A phenylalanine sits in a loop just past the end of a β-strand in the target, a DUF1883 domain-containing protein. The starting design, a 75-residue minibinder, lies against both loop and strand. All structures and binding effects described here are computed predictions, not experimental measurements.

Target sequence: MARVKASLKLFGGDTVVVRCSERCHIHLMSENKRLKETQTDILSVQDRDNAWLTVPYTGVWNVLIDSHSQSLEHSISYIAA

Starting design: SPEEEEMFEAGLDMAEAMLANGEDGDYYPYSYLDSSGGSARTRIHQSAKDFLRRLRRRSPRIFRMFMREARRRAQ

The two are predicted to dock like this:
Amino acid sequence: MARVKASLKLFGGDTVVVRCSERCHIHLMSENKRLKETQTDILSVQDRDNAWLTVPYTGVWNVLIDSHSQSLEHSISYIAA
Amino acid sequence: SPEEEEMFEAGLDMAEAMLANGEDGDYYPYSYLDSSGGSARTRIHQSAKDFLRRLRRRSPRIFRMFMREARRRAQ
Repeated sequence: MARVKASLKLFGGDTVVVRCSERCHIHLMSENKRLKETQTDILSVQDRDNAWLTVPYTGVWNVLIDSHSQSLEHSISYIAA
Repeated sequence: SPEEEEMFEAGLDMAEAMLANGEDGDYYPYSYLDSSGGSARTRIHQSAKDFLRRLRRRSPRIFRMFMREARRRAQ
């Protein structure tokens, strides 16, 4: 099982594009310091080899990719709004 | 506002990184997660200069505030 994490500083409206060599679970999570104790905003797609996730507001966002295999070829990029 | 606070914090973090690494310093926000022996490597280039330019366009006031603070901390 492989897990990838990337942290990005993005503006609201930017779109994160993820591609994977196999189907995986892809999450985009806000690192909101003011909500450490309650919850983090999460956008997810499951069992996909790609995802297009539009960021709802400016901040630091974590991209997490979970794969069933022990290694994972992937790419993470974003399209500036 | 909450959005302005996020802009200030993100801008300050990028400005400090740029000042520490030079005017054209690059920011590579990647991490290796695999502590279990499997390996997944990602390399993402996110230019601090481009980010700060975008932020200046969105809020010149917030840009000036965090740049002033970043330069003060770098003294």

That phenylalanine is target Phe11, and the binder's second helix meets it with Phe51, Arg54, Leu55 and Arg58. On the strand, target Lys9 touches binder Asp13, Met14, Gln46 and Phe51. Binder loop residues Ile44 and Gln46 also lie against target Leu8 and reach target Ile76 and Tyr78, respectively.

Every swap is made in the binder. Each variant is built on, and compared with, the best design so far, called the reference. At first this is the starting design.

M14E replaces a first-helix methionine that rests against target Lys9. Predicted affinity is diminished versus the reference, and the variant cannot be placed reliably on the target. Although glutamate could pair with a lysine's charge, the result suggests that this position is better used covering the lysine's hydrocarbon stem.

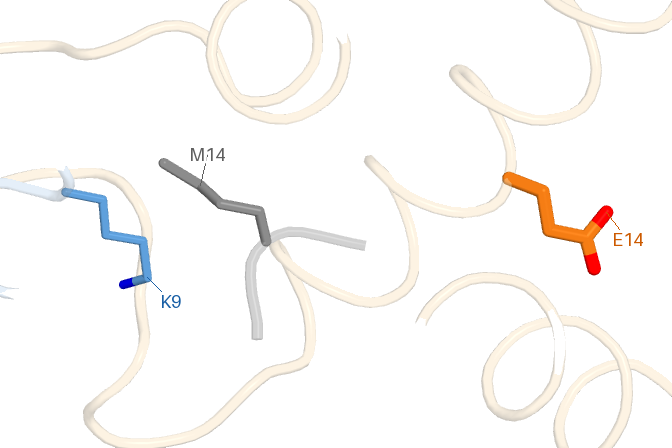
M14E beside target Lys9, overlaid on the reference pose, with the old side chain gray, the new one orange and target residues blue. The close-ups each come from a single predicted structure, whose polar contacts are dashed; some don't hold up in repeat predictions, and the text doesn't count them.

E5Y and P29N change a first-helix glutamate that grazes target Arg34 and a loop proline that lies against target Ser7. With these swaps, the binder is expected to bind about as strongly as the reference. Tyr5 now leans on target Arg34, while Asn29 has no lasting contact. A gain may offset a loss, or both may matter little. Neither swap is kept.

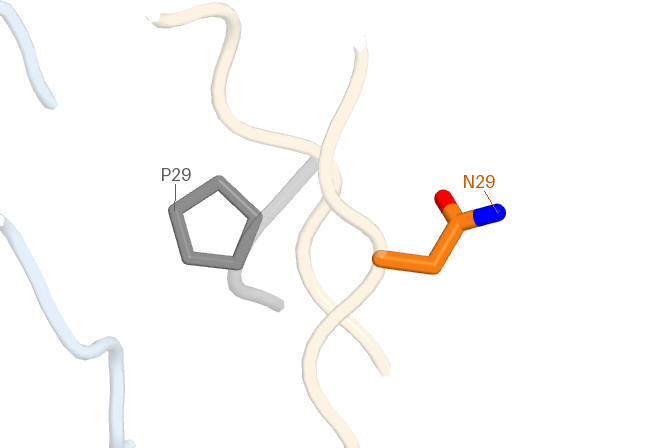
P29N, with the old binder overlaid on the new pose and no target residue near enough to draw.

Q46M alters a loop glutamine that fits against target Leu8, Lys9 and Tyr78 and hydrogen-bonds to the Lys9 backbone. The model suggests that the swap hinders recognition of the target, and it yields no dependable pose. Methionine has similar reach but no amide, so loss of the hydrogen bond is a likely cause.

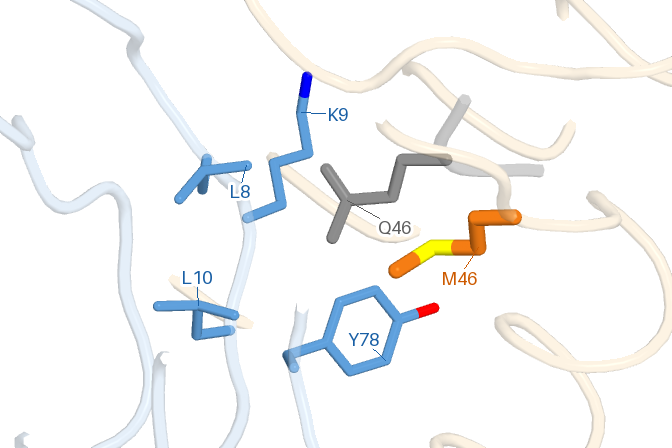
Q46M with target Leu8, Lys9, Leu10 and Tyr78.

Y27W and Q46V change a loop tyrosine that brushes target Lys9 and the glutamine bonded to that lysine's backbone. This variant's predicted affinity probably sinks below that of the reference. Its placement is uncertain. Valine is short and has no polar group, which could explain the drop, but the tryptophan's effect cannot be separated out.

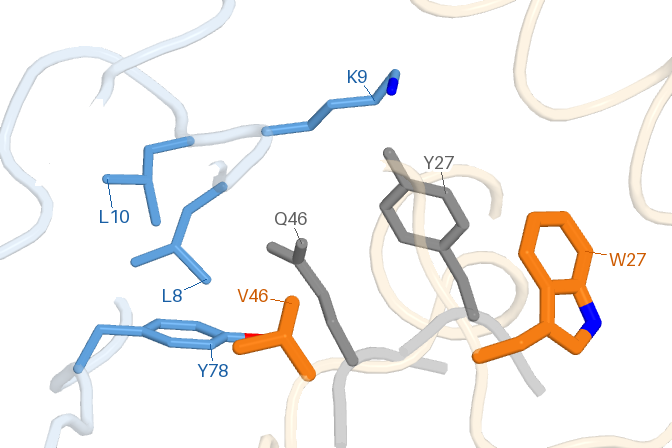
Q46V and Y27W overlaid on the reference pose, with target Leu8, Lys9, Leu10 and Tyr78.

Q46H puts an imidazole ring where the glutamine meets target Leu8, Lys9 and Tyr78. Computed affinity is lower than the reference's, and no convincing complex emerges. Histidine can form hydrogen bonds, but its ring presumably cannot present them where the flexible glutamine does.

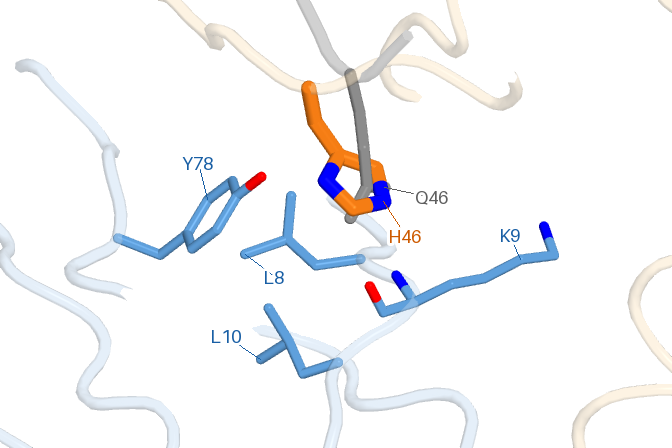
Q46H among target Leu8, Lys9, Leu10 and Tyr78.

T42I and Q46W replace a loop threonine in light contact with target Ala6, His74 and Ile76, and the glutamine beside target Leu8, Lys9 and Tyr78. So edited, the binder is predicted to bind less strongly, with no trustworthy pose. Tryptophan may be too bulky for the glutamine's place, though the isoleucine could also contribute.

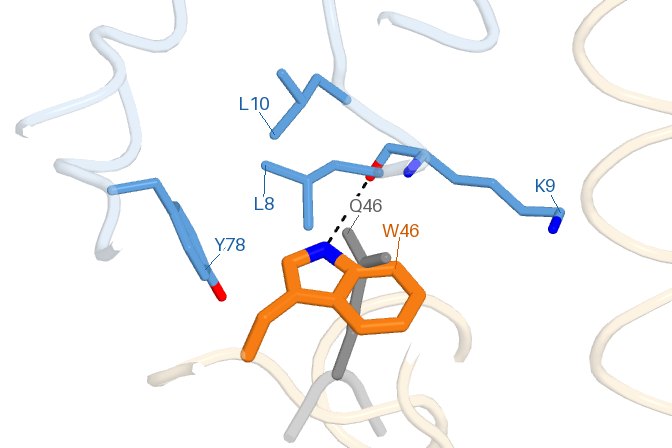
Q46W next to target Leu8, Lys9, Leu10 and Tyr78.

M14E and S36M combine the swap beside target Lys9 with one at a loop serine that just reaches target Met1. The model suggests that the pair hinders recognition, and it leaves the binding geometry unresolved. M14E is unfavorable alone and may account for the result; Met36 does not rescue it.

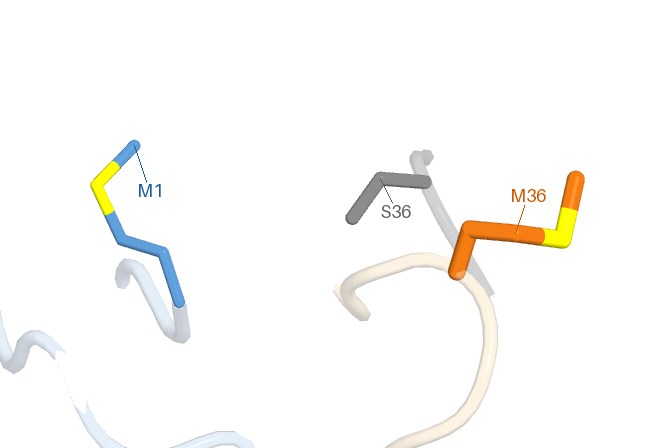
S36M with target Met1.

A10M lengthens a first-helix alanine that only skims target Lys9. The variant's predicted affinity probably rises above that of the reference. Met10 settles against target Lys9, Gly59 and Val60. Its flexible, nonpolar chain likely fills space that alanine leaves open between two target strands. A10M is carried forward in the new reference.

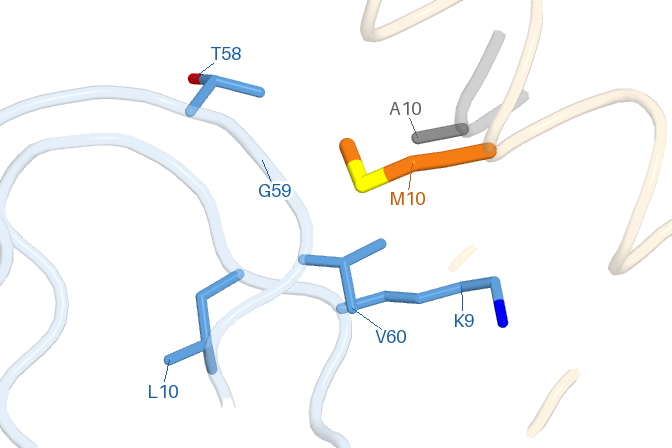
A10M with target Lys9, Leu10, Thr58, Gly59 and Val60.

M7E and S36A change a first-helix methionine at the edge of target Phe11 and Thr58, and the serine that now brushes target Met1 and Gln70. Predicted affinity is greatly diminished versus the reference, and the variant has no reliable placement. A carboxylate near the phenylalanine ring may be costly to strip of water, but neither swap is tested alone.

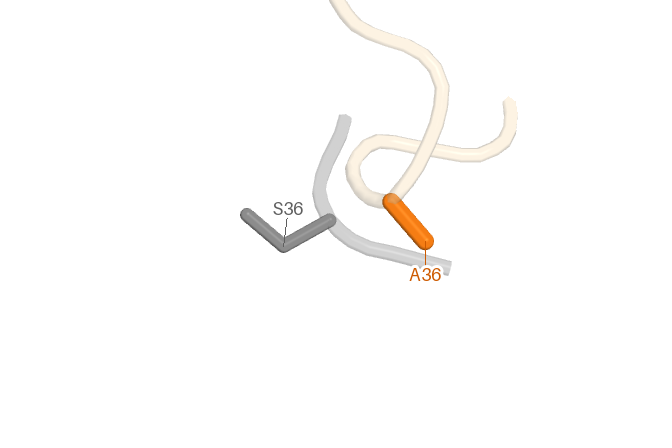
S36A, with no target residue close enough to show.

G37E adds an acidic side chain to a loop glycine that grazes target Gln70. With this swap, the binder is expected to bind about as strongly as before. Glu37 also only grazes Gln70, probably staying mostly in solvent. Binder Ile44 picks up contacts with target Ser77 and Tyr78 without evident benefit, and the reference is unchanged.

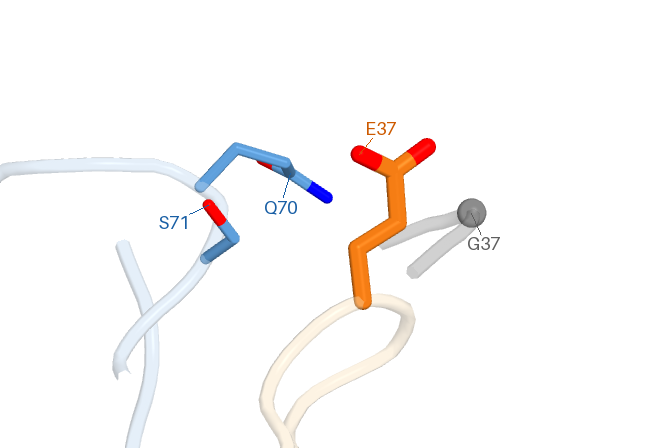
G37E near target Gln70 and Ser71, with the old binder overlaid on the new pose.

Y32L and L55K replace a strand tyrosine in slight contact with target Arg3, Val4 and Lys5, and a second-helix leucine that presses on target Phe11. The model suggests that the pair severely hinders recognition, and it offers no credible pose. Lysine is plausibly a poor substitute in the nonpolar cover of Phe11, while leucine favors a strand less than tyrosine does. Either or both could be responsible.

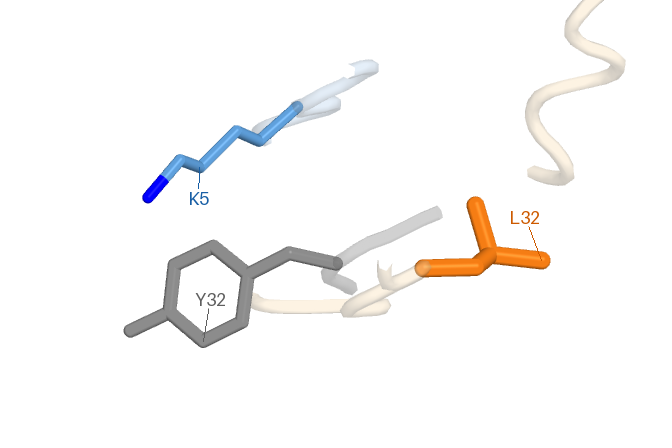
Y32L overlaid on the reference pose, with target Lys5.

E6A and F66V shorten two side chains. Glu6, in the first helix, forms a salt bridge with target Arg34 and lies against target Gly59; Phe66, in the third helix, has no consistent target contact. This variant's predicted affinity probably rises far above that of the reference.

Ala6 only brushes target Thr58 and Gly59, and Val66 stays off the interface. The gains appear elsewhere: binder Tyr27 hydrogen-bonds to the backbone of target Ser7 and rests on target Lys9, and binder Tyr30 meets target His74. The smaller side chains may let the binder seat differently, but neither swap can be credited alone. Both join A10M in the reference.

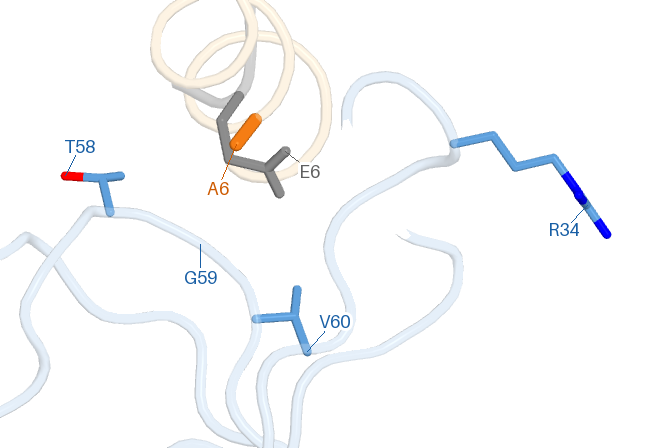
E6A with target Arg34, Thr58, Gly59 and Val60.

F51Y adds a hydroxyl to a second-helix ring that touches target Lys9 and Phe11. Modelled affinity is diminished versus the reference. Tyr51 keeps both contacts, but binder Tyr27 comes off target Lys9, and binder Tyr32 loses its backbone hydrogen bond with target Lys5. Making room for the hydroxyl may shift the binder along the target strand.

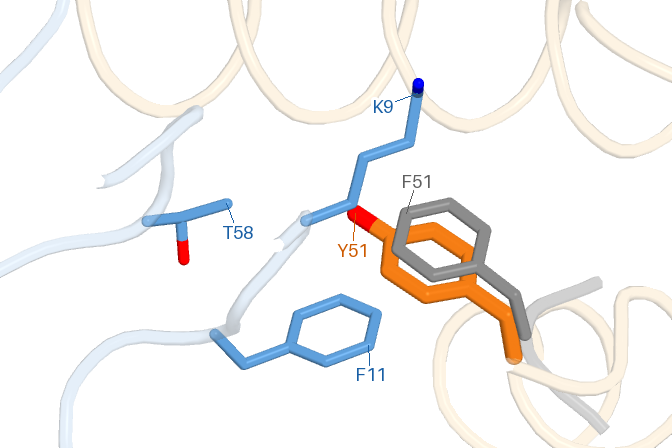
F51Y with target Lys9, Phe11 and Thr58.

E5L replaces a first-helix glutamate that makes no sustained target contact in the current reference. The edited binder is predicted to bind about as strongly. Leu5 finds no partner either, which suggests a tolerant position outside the interface. The swap is not kept.

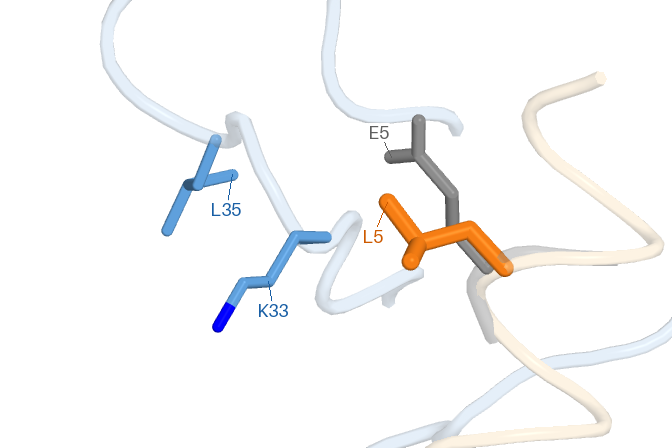
E5L with target Lys33 and Leu35.

I44M and R54L change two interface residues. Loop residue Ile44 lies on target Leu8, Ile76, Ser77 and Tyr78, while second-helix Arg54 touches target Phe11 and Ala80 and forms a salt bridge with target Asp14. The model suggests that the pair hinders recognition.

Met44 no longer reaches target Tyr78, and Leu54 keeps the nonpolar contacts without the salt bridge. Binder Thr42 gains a contact with target His74, but binder Ser39 and Arg41 lose their backbone hydrogen bonds to it. The missing charge pair and the disturbed loop are both plausible causes.

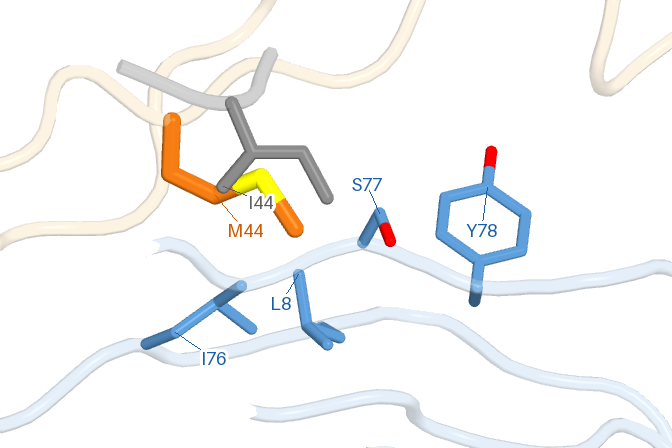
I44M with target Leu8, Ile76, Ser77 and Tyr78.

Q46K replaces the glutamine that, in this reference, contacts target Leu8, Lys9 and Tyr78 and hydrogen-bonds to both Tyr78 and the Lys9 backbone. The variant's computed affinity probably sinks below that of the reference. Lys46 holds no stable contact. Binder Tyr27 lets go of target Ser7 and Lys9, and binder Pro29 of target Ala6, although binder Ser31 and Tyr32 gain contacts. As with the other replacements here, the likely problem is that the side chain cannot reproduce the amide's fit and bonding.

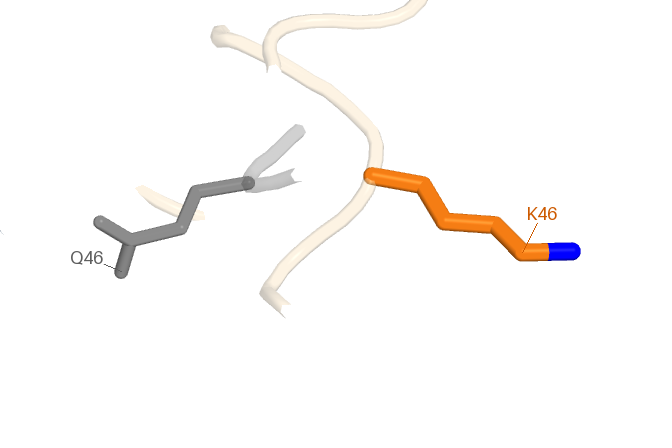
Q46K, with the old binder overlaid on the new pose and no target residue within drawing range.

R54Y puts an aromatic ring in place of the arginine that lies on target Phe11 and Ala80 and pairs with target Asp14. Predicted affinity is sharply diminished versus the reference. Tyr54 touches all three and hydrogen-bonds to Asp14 and the backbone of target Ala81. Binder Ala6 and Thr42 also gain contacts, but binder Tyr27 and Pro29 lose their hydrogen bonds to target Ser7, and Tyr27 leaves target Lys9. The new contacts apparently do not make up for the salt bridge and the grip on the strand.

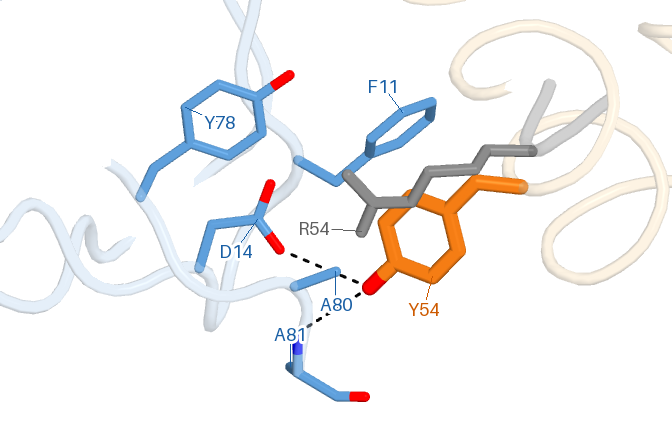
R54Y with target Phe11, Asp14, Tyr78, Ala80 and Ala81.

D13L and R58Q remove two charges. First-helix Asp13 forms a salt bridge with target Lys9, and second-helix Arg58 rests on target Phe11 while hydrogen-bonding to the backbone of target Gly12. With both swaps, the binder is expected to bind less strongly. Leu13 scarcely reaches Lys9, and Gln58 keeps Phe11 but loses the Gly12 bond. Binder Glu3 gains a bond to the backbone of target Thr58, while binder Tyr32 loses contacts with target Arg3 and Lys5. The lost polar interactions probably matter, though each swap's share is unknown.

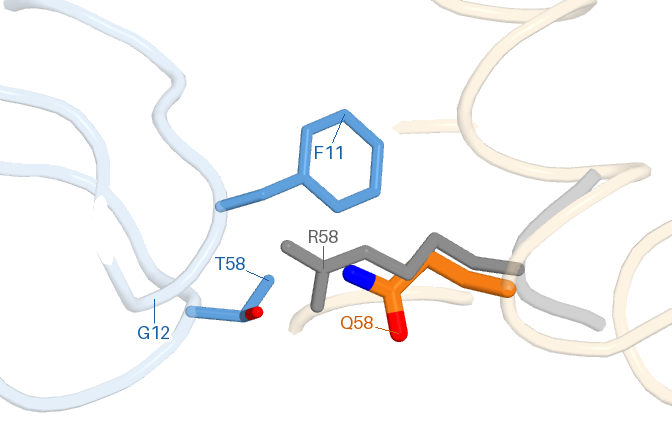
R58Q with target Phe11, Gly12 and Thr58.

M10Y exchanges the methionine lying on target Lys9, Gly59 and Val60 for a rigid ring. The model suggests that this hinders recognition. Tyr10 keeps Gly59 and Val60 but loses Lys9. Binder Ala6 and Met7 gain contact with target Thr58, while binder Asp13 no longer lies against Lys9, and binder Tyr27 and Tyr30 lose hydrogen bonds to the target. The position seems to need more reach than alanine and more flexibility than tyrosine.

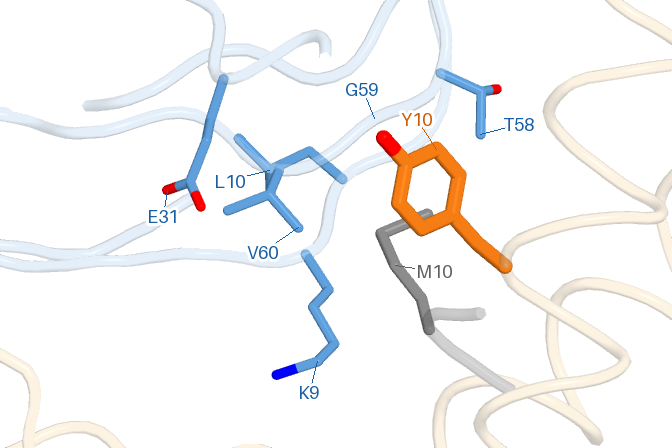
M10Y with target Lys9, Leu10, Glu31, Thr58, Gly59 and Val60.

The best design overall carries E6A, A10M and F66V, and is predicted to bind far better than the starting design.

Final design: SPEEEAMFEMGLDMAEAMLANGEDGDYYPYSYLDSSGGSARTRIHQSAKDFLRRLRRRSPRIFRMVMREARRRAQ

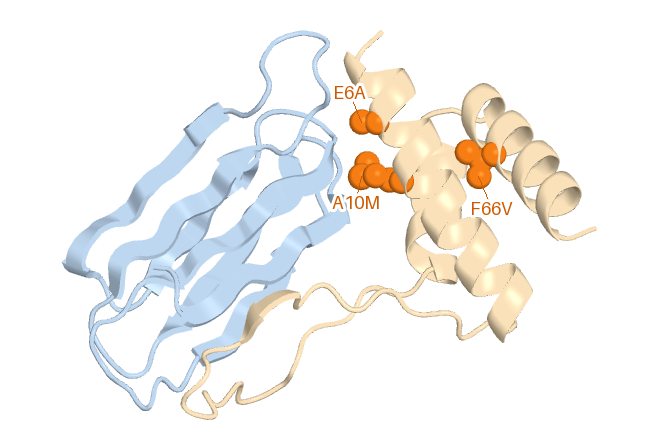
The whole final complex, with the target pale blue, the binder pale orange and the side chains that differ from the start as orange spheres.

The predictions favor a binder that surrounds target Lys9 and Phe11 with nonpolar side chains and places complementary charges at the rim. Around Lys9, that means flexible methionines at binder positions 10 and 14, with Asp13 pairing with the charge. Around Phe11, it means binder Met7, Phe51 and Leu55, flanked by Arg54 reaching target Asp14 and Arg58 reaching the target Gly12 backbone. The swaps at positions 7, 13, 55 and 58 occur only in pairs, so those preferences are less certain.

Along the target's strands, the predictions favor glutamine at binder position 46 over every replacement tried, with Ile44 covering the nearby nonpolar patch. Backbone hydrogen bonds extend the interface, from binder residues 29 to 34 onto target Arg3, Lys5 and Ser7, and from binder Ser39 and Arg41 onto target His74. The smaller Ala6 and Val66 are favored as a pair, while binder positions 5 and 37 appear tolerant.

The predictions argue against adding charge within the nonpolar cover, putting tyrosine at binder positions 10, 51 or 54, or giving up the amide at 46. New local contacts appear to be a poor trade when they loosen the binder's hold on the target strand that leads to Phe11.